Student: Near one end of the target sits a phenylalanine that several binder side chains gather around. The target is Protein yippee-like, from Bilateria: MGRIFFDHIDVSTRFTGTTGRAFLFNKAVNLIFNDLQEKMMLTGRHFVRDVSCKKCLVKLGWMYEYACEEGQEYKEGHVILEKALITESN

The starting design is an 80-residue minibinder: PLGPDQLETKILRMRATITDEKGKKEPYIMIIPVVVPKDITEDDMHAVNQSIAMRFIDIKLKELPPDEDYHFSFTFEQIN

A model of the two together, with the target as the first chain:
């Protein structure tokens, strides 16, 4: 049997970051998570951590640690990566 | 740097589904060879898969109606 890896990635395009289009990922790796911050967003109060590339330390987006409003819980533990920032870091 | 004896080719089957705002789903299947270290970690392999997924999304968003939001679902399975 040659099968070693199986992986699953979900991405939503309905998000916008500071550089334009952003994507919500169910999992991300090789990141540094910064200090917890409270932010008020259009969808309500959130607690987030900025995320940066572990290698080059460039900020790539943020992680939703806690979503305070009903209906926003699906974001918790998920990571926003900004398209322009992850494309440039290649 | 890694030499050719420390690398291998993995053949990935990527299955992608694009779901539009009305819930309409479009499936895609691609076979993708990747050259990676033989001892690649699960996390580093996820990063490879994410890079492939992002490239696919970028291409598809240029073809799809621009004023709509989409959900992309991917599975990657090594088949060799």
């Amino acid at each position: 049997m040659g099968r070693i890896f199986f992986d699953h990635i979900d991405v939503s395009t309905r998000f916008t970051g500071t550089t334009g289009r952003a994507f919500l990922f169910n999992k991300a790796v090789n990141l540094i998570f910064n200090d917890l911050q409270e932010k008020m967003m259009l969808t309500g109060r959130h607690f987030v951590r900025d995320v940066s590339c572990k290698k080059c330390l460039v900020k790539l987006g943020w992680m939703y640690e806690y979503a305070c409003e009903e209906g926003q819980e699906y974001k918790e533990g998920h990571v926003i990566l900004e398209k322009a920032l992850i494309t440039e870091s290649n | 740097p890694l030499g050719p004896d420390q690398l291998e080719t993995k053949i990935l089957r990527m299955r992608a589904t694009i779901t539009d705002e009305k819930g309409k789903k479009e499936p895609y299947i691609m076979i993708i060879p990747v050259v990676v270290p033989k001892d690649i970690t699960e996390d580093d392999m996820h990063a490879v898969n994410q890079s492939i997924a992002m490239r696919f999304i970028d291409i598809k968003l240029k073809e799809l109606p621009p004023d709509e939001d989409y959900h992309f679902s991917f599975t990657f399975e090594q088949i060799n």

How do they meet?

Tutor: That phenylalanine is the target's F5. The binder's third strand pairs with target residues 5 to 13, while its first helix lies across target I9, F23, F25 and V29. Every structure and binding outcome here is computed, not measured. Changes always name binder residues, and we compare each design with the template, the best so far.

Student: Take A53Y+D69K+F74L. Helix residue A53 grazes target I9, loop residue D69 rests on target R14, and strand residue F74 pairs with and packs against I9. Tighter, looser or the same?

Tutor: Much looser, by prediction, with no reliable pose. Tyrosine may crowd I9, lysine may repel R14, or leucine may cover too little.

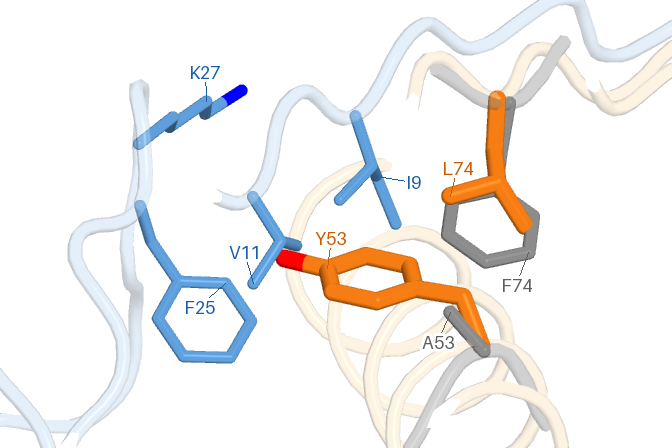
F74L and A53Y laid onto the template's pose near target I9 and V11, with old side chains gray, new ones orange and target residues blue. Throughout, dashed lines are the polar contacts of just the one model drawn; some don't hold up in repeat predictions, and the text doesn't count them.

Student: In the helix, Q50 touches target F25, and L61 touches target T13, R21 and F23. What is the expected effect of Q50M+L61E?

Tutor: It is expected to enhance binding, and becomes the template. M50 reaches target I9, F25 and A28, while E61 forms a salt bridge with R21. Both plausibly help, each matching its surroundings.

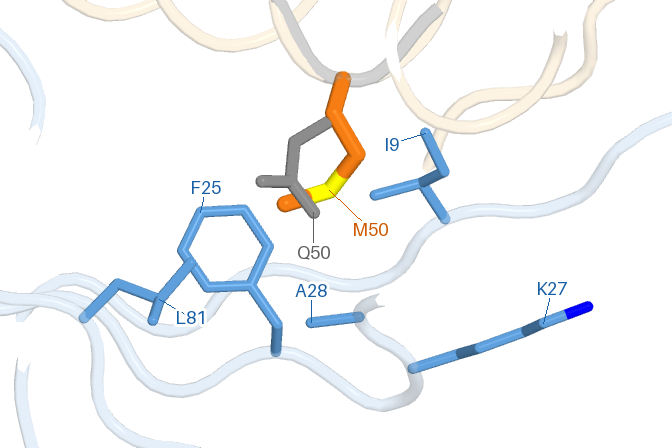
Q50M near target I9, F25 and A28.

Student: Next is A47D+N49H+S73A. A47 brushes target V29 and N30, while N49 and S73 hydrogen-bond to target D7 and D10 respectively. Does binding go down?

Tutor: No, predicted binding goes up, and all three changes carry forward. D47 hydrogen-bonds to N30, and H49 both bonds to and packs against D7. A73 loses its bond, but binder H71 takes over at D10, and binder D44 gains a salt bridge with target K55. The richer polar network may explain the gain.

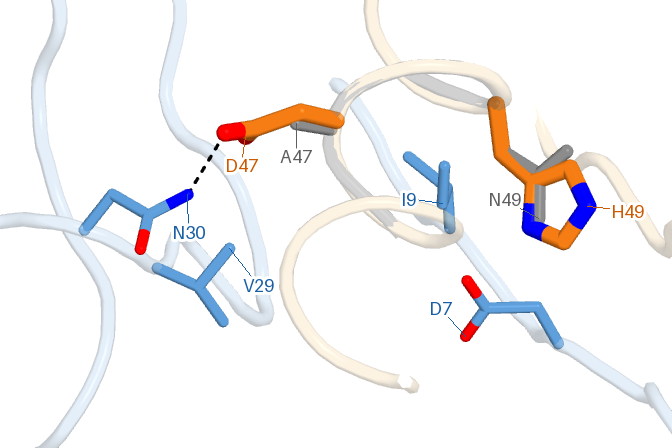
N49H and A47D near target D7 and N30.

Student: F74 lies against target I9, and Q78 pairs with and packs against target F5. How does F74Y+Q78R alter the interaction?

Tutor: The modelled interaction is greatly diminished, with no trustworthy pose. A buried hydroxyl at 74 could be costly, as could a positive charge near target R3.

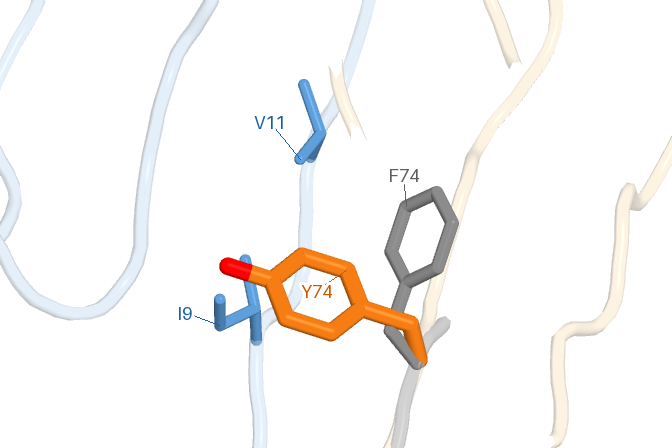
F74Y laid onto the template's pose near target I9 and V11.

Student: Is H46F+M50S+A73S a better binder than the template? H46 hydrogen-bonds to target D7 and the K27 backbone, M50 covers target I9 and F25, and A73 skims target D10.

Tutor: No, it is predicted to be far poorer. F46 packs but loses both hydrogen bonds, S50 hardly reaches I9, and S73 regains its D10 bond as binder H71 loses one. Binder Q78 also unpairs from target F5. Uncovering the hydrophobic patch beneath position 50 is a likely cost.

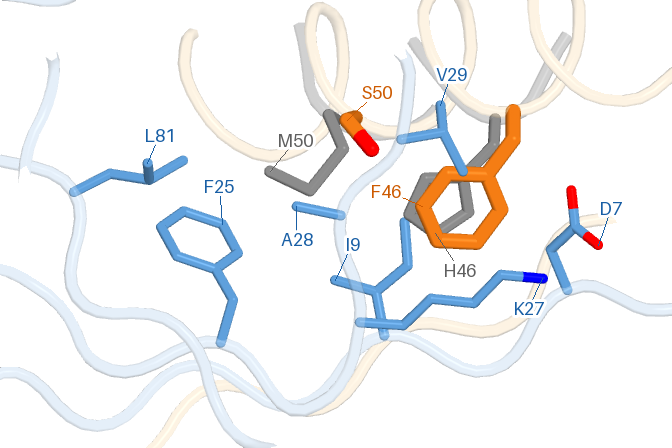
H46F and M50S near target D7, I9, F25 and K27.

Student: D47 bonds to target N30, and D58, further along the helix, forms a salt bridge with target K83. Your verdict on D47T+D58W?

Tutor: Far looser in the prediction. T47 keeps the N30 bond, but W58 only grazes K83, and binder H46 loses its bond to target K27. I suspect the missing salt bridge, though both changes remove a negative charge.

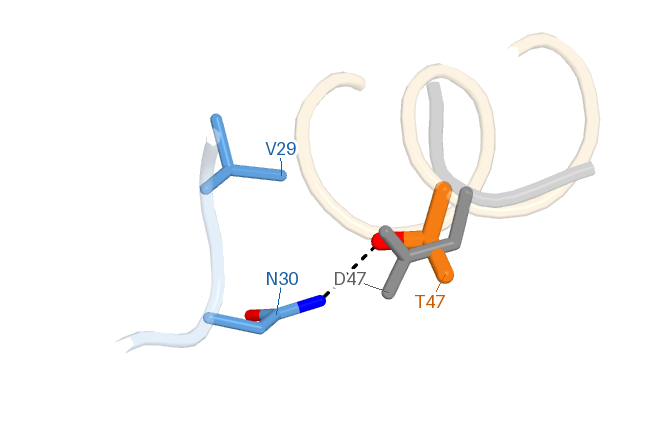
D47T near target V29 and N30.

Student: What should E61R+E77L+Q78H do? E61 pairs with target R21, E77 lightly touches target R3, F5 and F6, and Q78 sits against F5.

Tutor: It is expected to diminish binding sharply, and no convincing pose emerges. Arginine at 61 would face another arginine, probably turning attraction into repulsion, but the strand changes may also contribute.

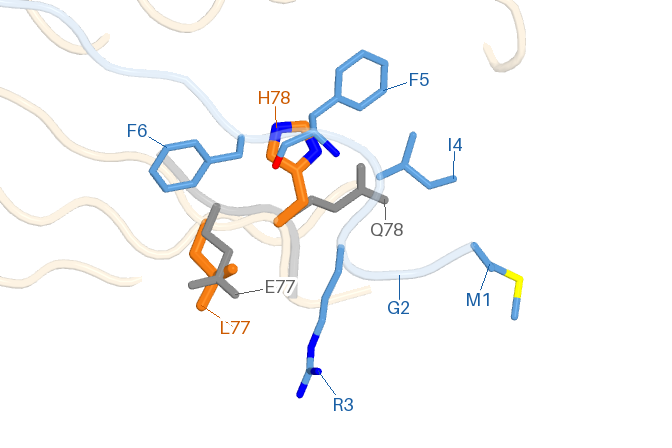
Q78H and E77L laid onto the template's pose near target R3, F5 and F6.

Student: The backbones of Y70, F74 and F76 bond to target T13, I9 and D7 respectively, and both phenylalanines pack on I9. Does binding drop with Y70R+F74Y+F76L?

Tutor: Yes, predicted binding drops steeply, leaving no dependable pose. Both designs containing F74Y fare this way, which suggests that the hydroxyl is unwelcome, without isolating it.

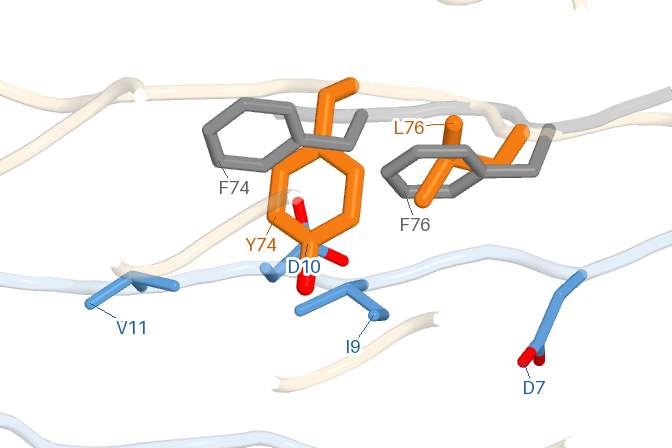
F74Y and F76L laid onto the template's pose near target D7, I9 and V11.

Student: D43 rests on target V29, Y70 holds target T13 through its backbone, and terminal N80 brushes target M1 and G2. What does D43K+Y70L+N80K do to the interaction?

Tutor: It is greatly diminished in the model. L70 keeps the backbone bonds, and K80 finds no stable partner. K43 still touches V29 but comes close to target K54, and binder D44 loses its bridge to target K55. Charge repulsion seems the likeliest cause.

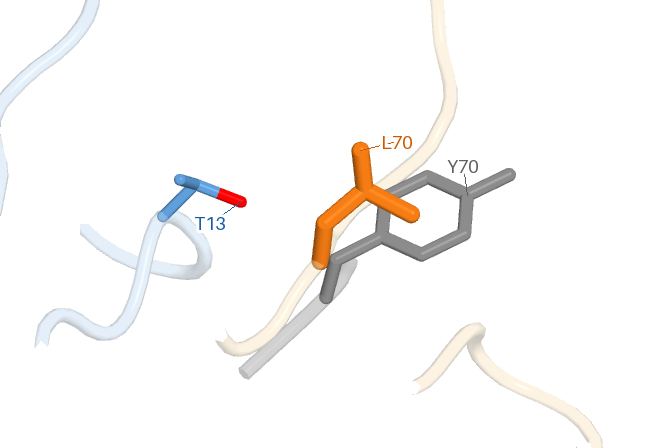
Y70L near target T13.

Student: E42 and Q78 flank target F5, and F76 pairs with target D7. Does E42I+F76P+Q78R beat the template?

Tutor: No, it is computed to be a much poorer binder, without a credible pose. Proline lacks the backbone NH used in strand pairing, so it could break the sheet, though the other changes may matter too.

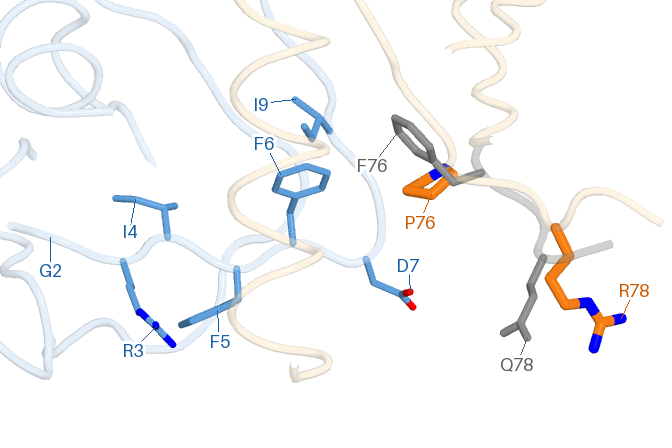
F76P and Q78R near target F5, D7 and I9.

Student: H46 bonds to target D7 and K27, D69 touches target R14, and F76 covers target I9. Is H46E+D69R+F76L tighter, looser or the same?

Tutor: Predicted to be much looser, and its placement is uncertain. Glutamate beside D7 and arginine beside R14 would each bring like charges together, while leucine offers I9 less surface.

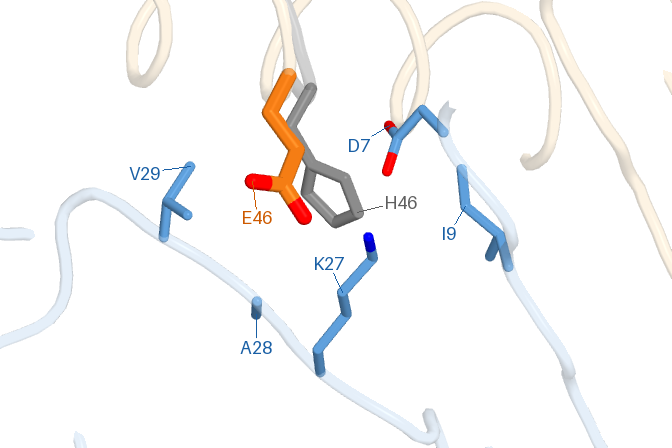
H46E near target D7, K27 and V29.

Student: D44 engages target N30 and K55, D58 engages target K83, and Q78 meets target F5. What effect do you expect from D44F+D58E+Q78K?

Tutor: A large loss of predicted binding, again with no reliable pose. Phenylalanine cannot make D44's polar bonds, and lysine may repel target R3. D58E keeps its charge, but we cannot judge it separately.

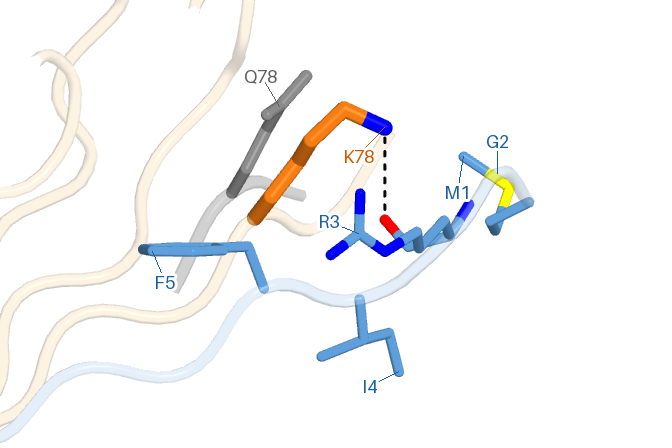
Q78K near target R3 and F5.

Student: K10, on the first strand, touches target F5, while H46 and H49 both bond to target D7. Does K10V+H46F+H49N lower binding?

Tutor: No, predicted binding stays about level, and the template stands. V10 loses F5, F46 packs without hydrogen bonds, and N49 still bonds to D7. Binder E77 gains contact with target F6. Phenylalanine thus seems tolerable at 46, pointing more toward M50S in the earlier H46F design.

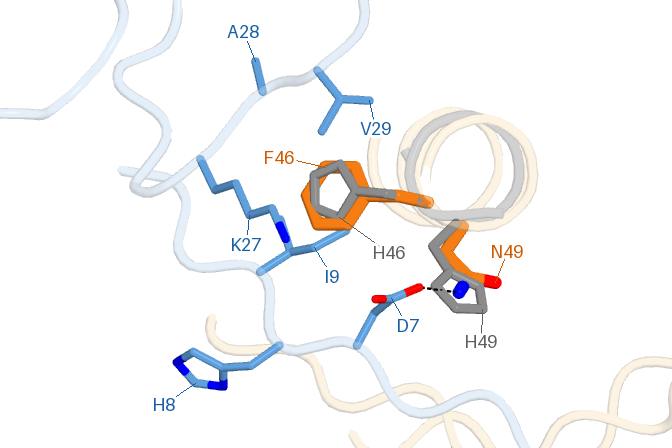
H46F and H49N near target D7, K27 and V29.

Student: K10 and Q78 both touch target F5, and M50 touches target I9 and F25. How does K10L+M50V+Q78M alter the interaction?

Tutor: The modelled interaction is enhanced, making this the template. L10 and M78 pack against F5, M78 keeps the backbone pairing, and V50 retains F25. Binder E8 and K38 now engage target R3, and binder F76 packs against target D7. A more hydrophobic cradle for F5 probably helps, although no change is tested alone.

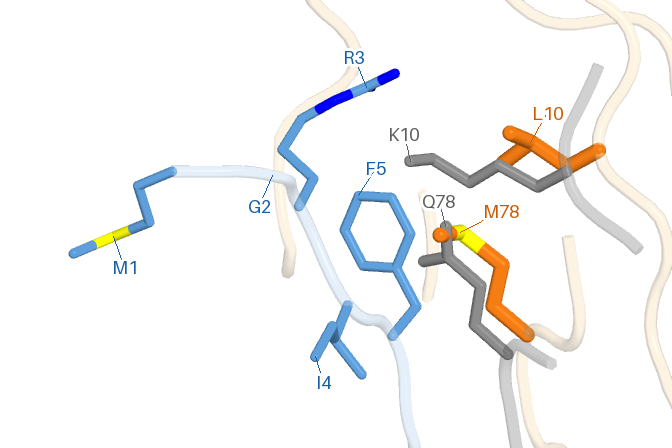
Q78M and K10L near target R3 and F5.

Student: Loop residue I40 and strand residue M78 both press on target F5. Is I40V+M78I the better binder?

Tutor: No, it is predicted to be poorer. V40 only grazes target R3, I78 loses the backbone pairing and most of its F5 contact, and binder L10 loses F5 too. These shorter, branched side chains may not reach far enough.

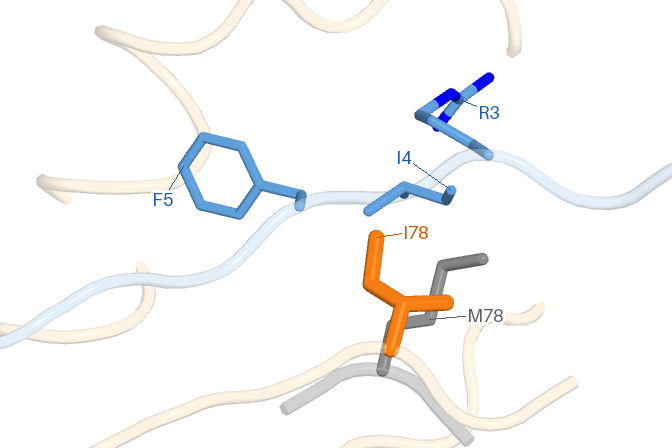
M78I near target R3 and F5.

Student: D69 lies against target R14, and M78 against target F5. What is the verdict on D69E+M78F?

Tutor: Looser, says the prediction. Both new residues keep those contacts, though binder F76 slips off target D7. The contacts do not really explain the loss; perhaps flexible methionine fits better than a rigid ring.

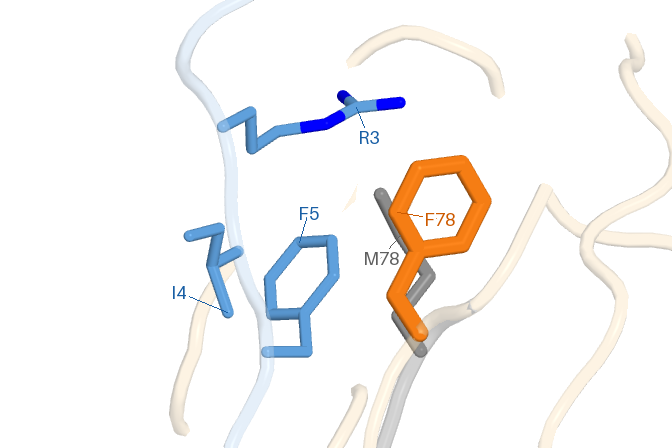
M78F near target R3 and F5.

Student: D47 hydrogen-bonds to target N30, and A73 skims target H8, I9 and D10. What is expected of D47Q+A73G?

Tutor: It is expected to diminish binding greatly. Q47 packs against target V29 instead of bonding to N30, and binder D44 loses its bridge to target K55. G73 still skims I9 and D10, but glycine tends to destabilize strands, so either change could be responsible.

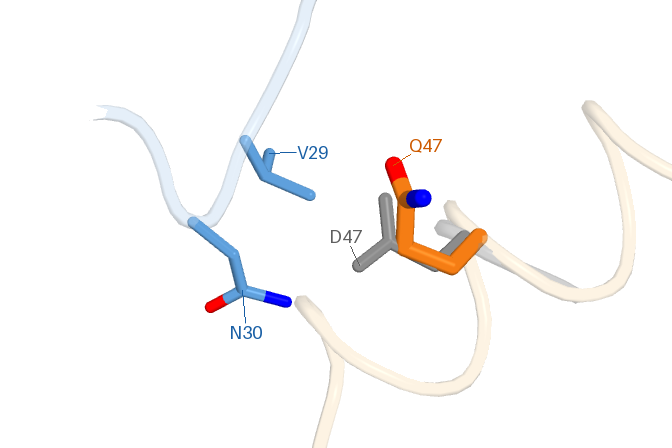
D47Q near target V29 and N30.

Student: Which design comes out best overall?

Tutor: The one carrying K10L+A47D+N49H+Q50V+L61E+S73A+Q78M. It has a confidently modelled interface and is predicted to bind far better than the start: PLGPDQLETLILRMRATITDEKGKKEPYIMIIPVVVPKDITEDDMHDVHVSIAMRFIDIKEKELPPDEDYHFAFTFEMIN

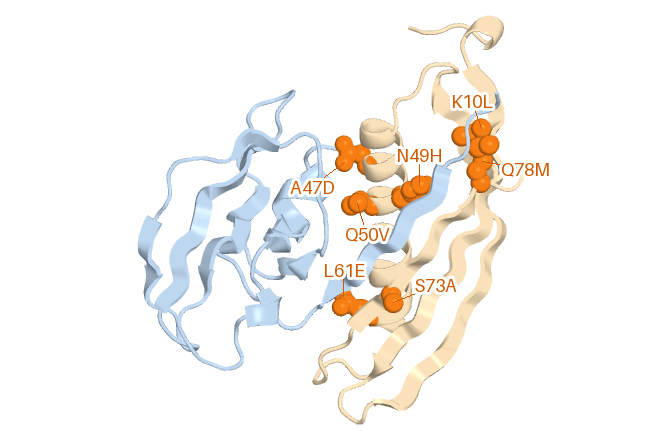
The final complex, with the target pale blue, the binder pale orange and side chains that differ from the start as orange spheres.

Student: So what does this target want from a binder?

Tutor: The predictions favor an unbroken strand, binder positions 70 to 78, paired with the target's edge and presenting phenylalanines at 74 and 76 to target I9. Around target F5 they favor hydrophobic side chains: L10, I40, M45 and M78. On the helix, valine or methionine at 50, with M54 and I57, covers the surface around target F23 and F25.

At the polar rim, they favor binder D44, D58 and E61 opposite target K55, K83 and R21, with binder E8 facing target R3 and D47 facing target N30. Histidines at 46 and 49 suit target D7, though there seems to be some latitude there.

They disfavor designs that put positive charge at 43, 61, 69 or 78, proline or glycine in the pairing strand, tyrosine at 74 or serine at 50. Since every change comes with others, these preferences remain inferences.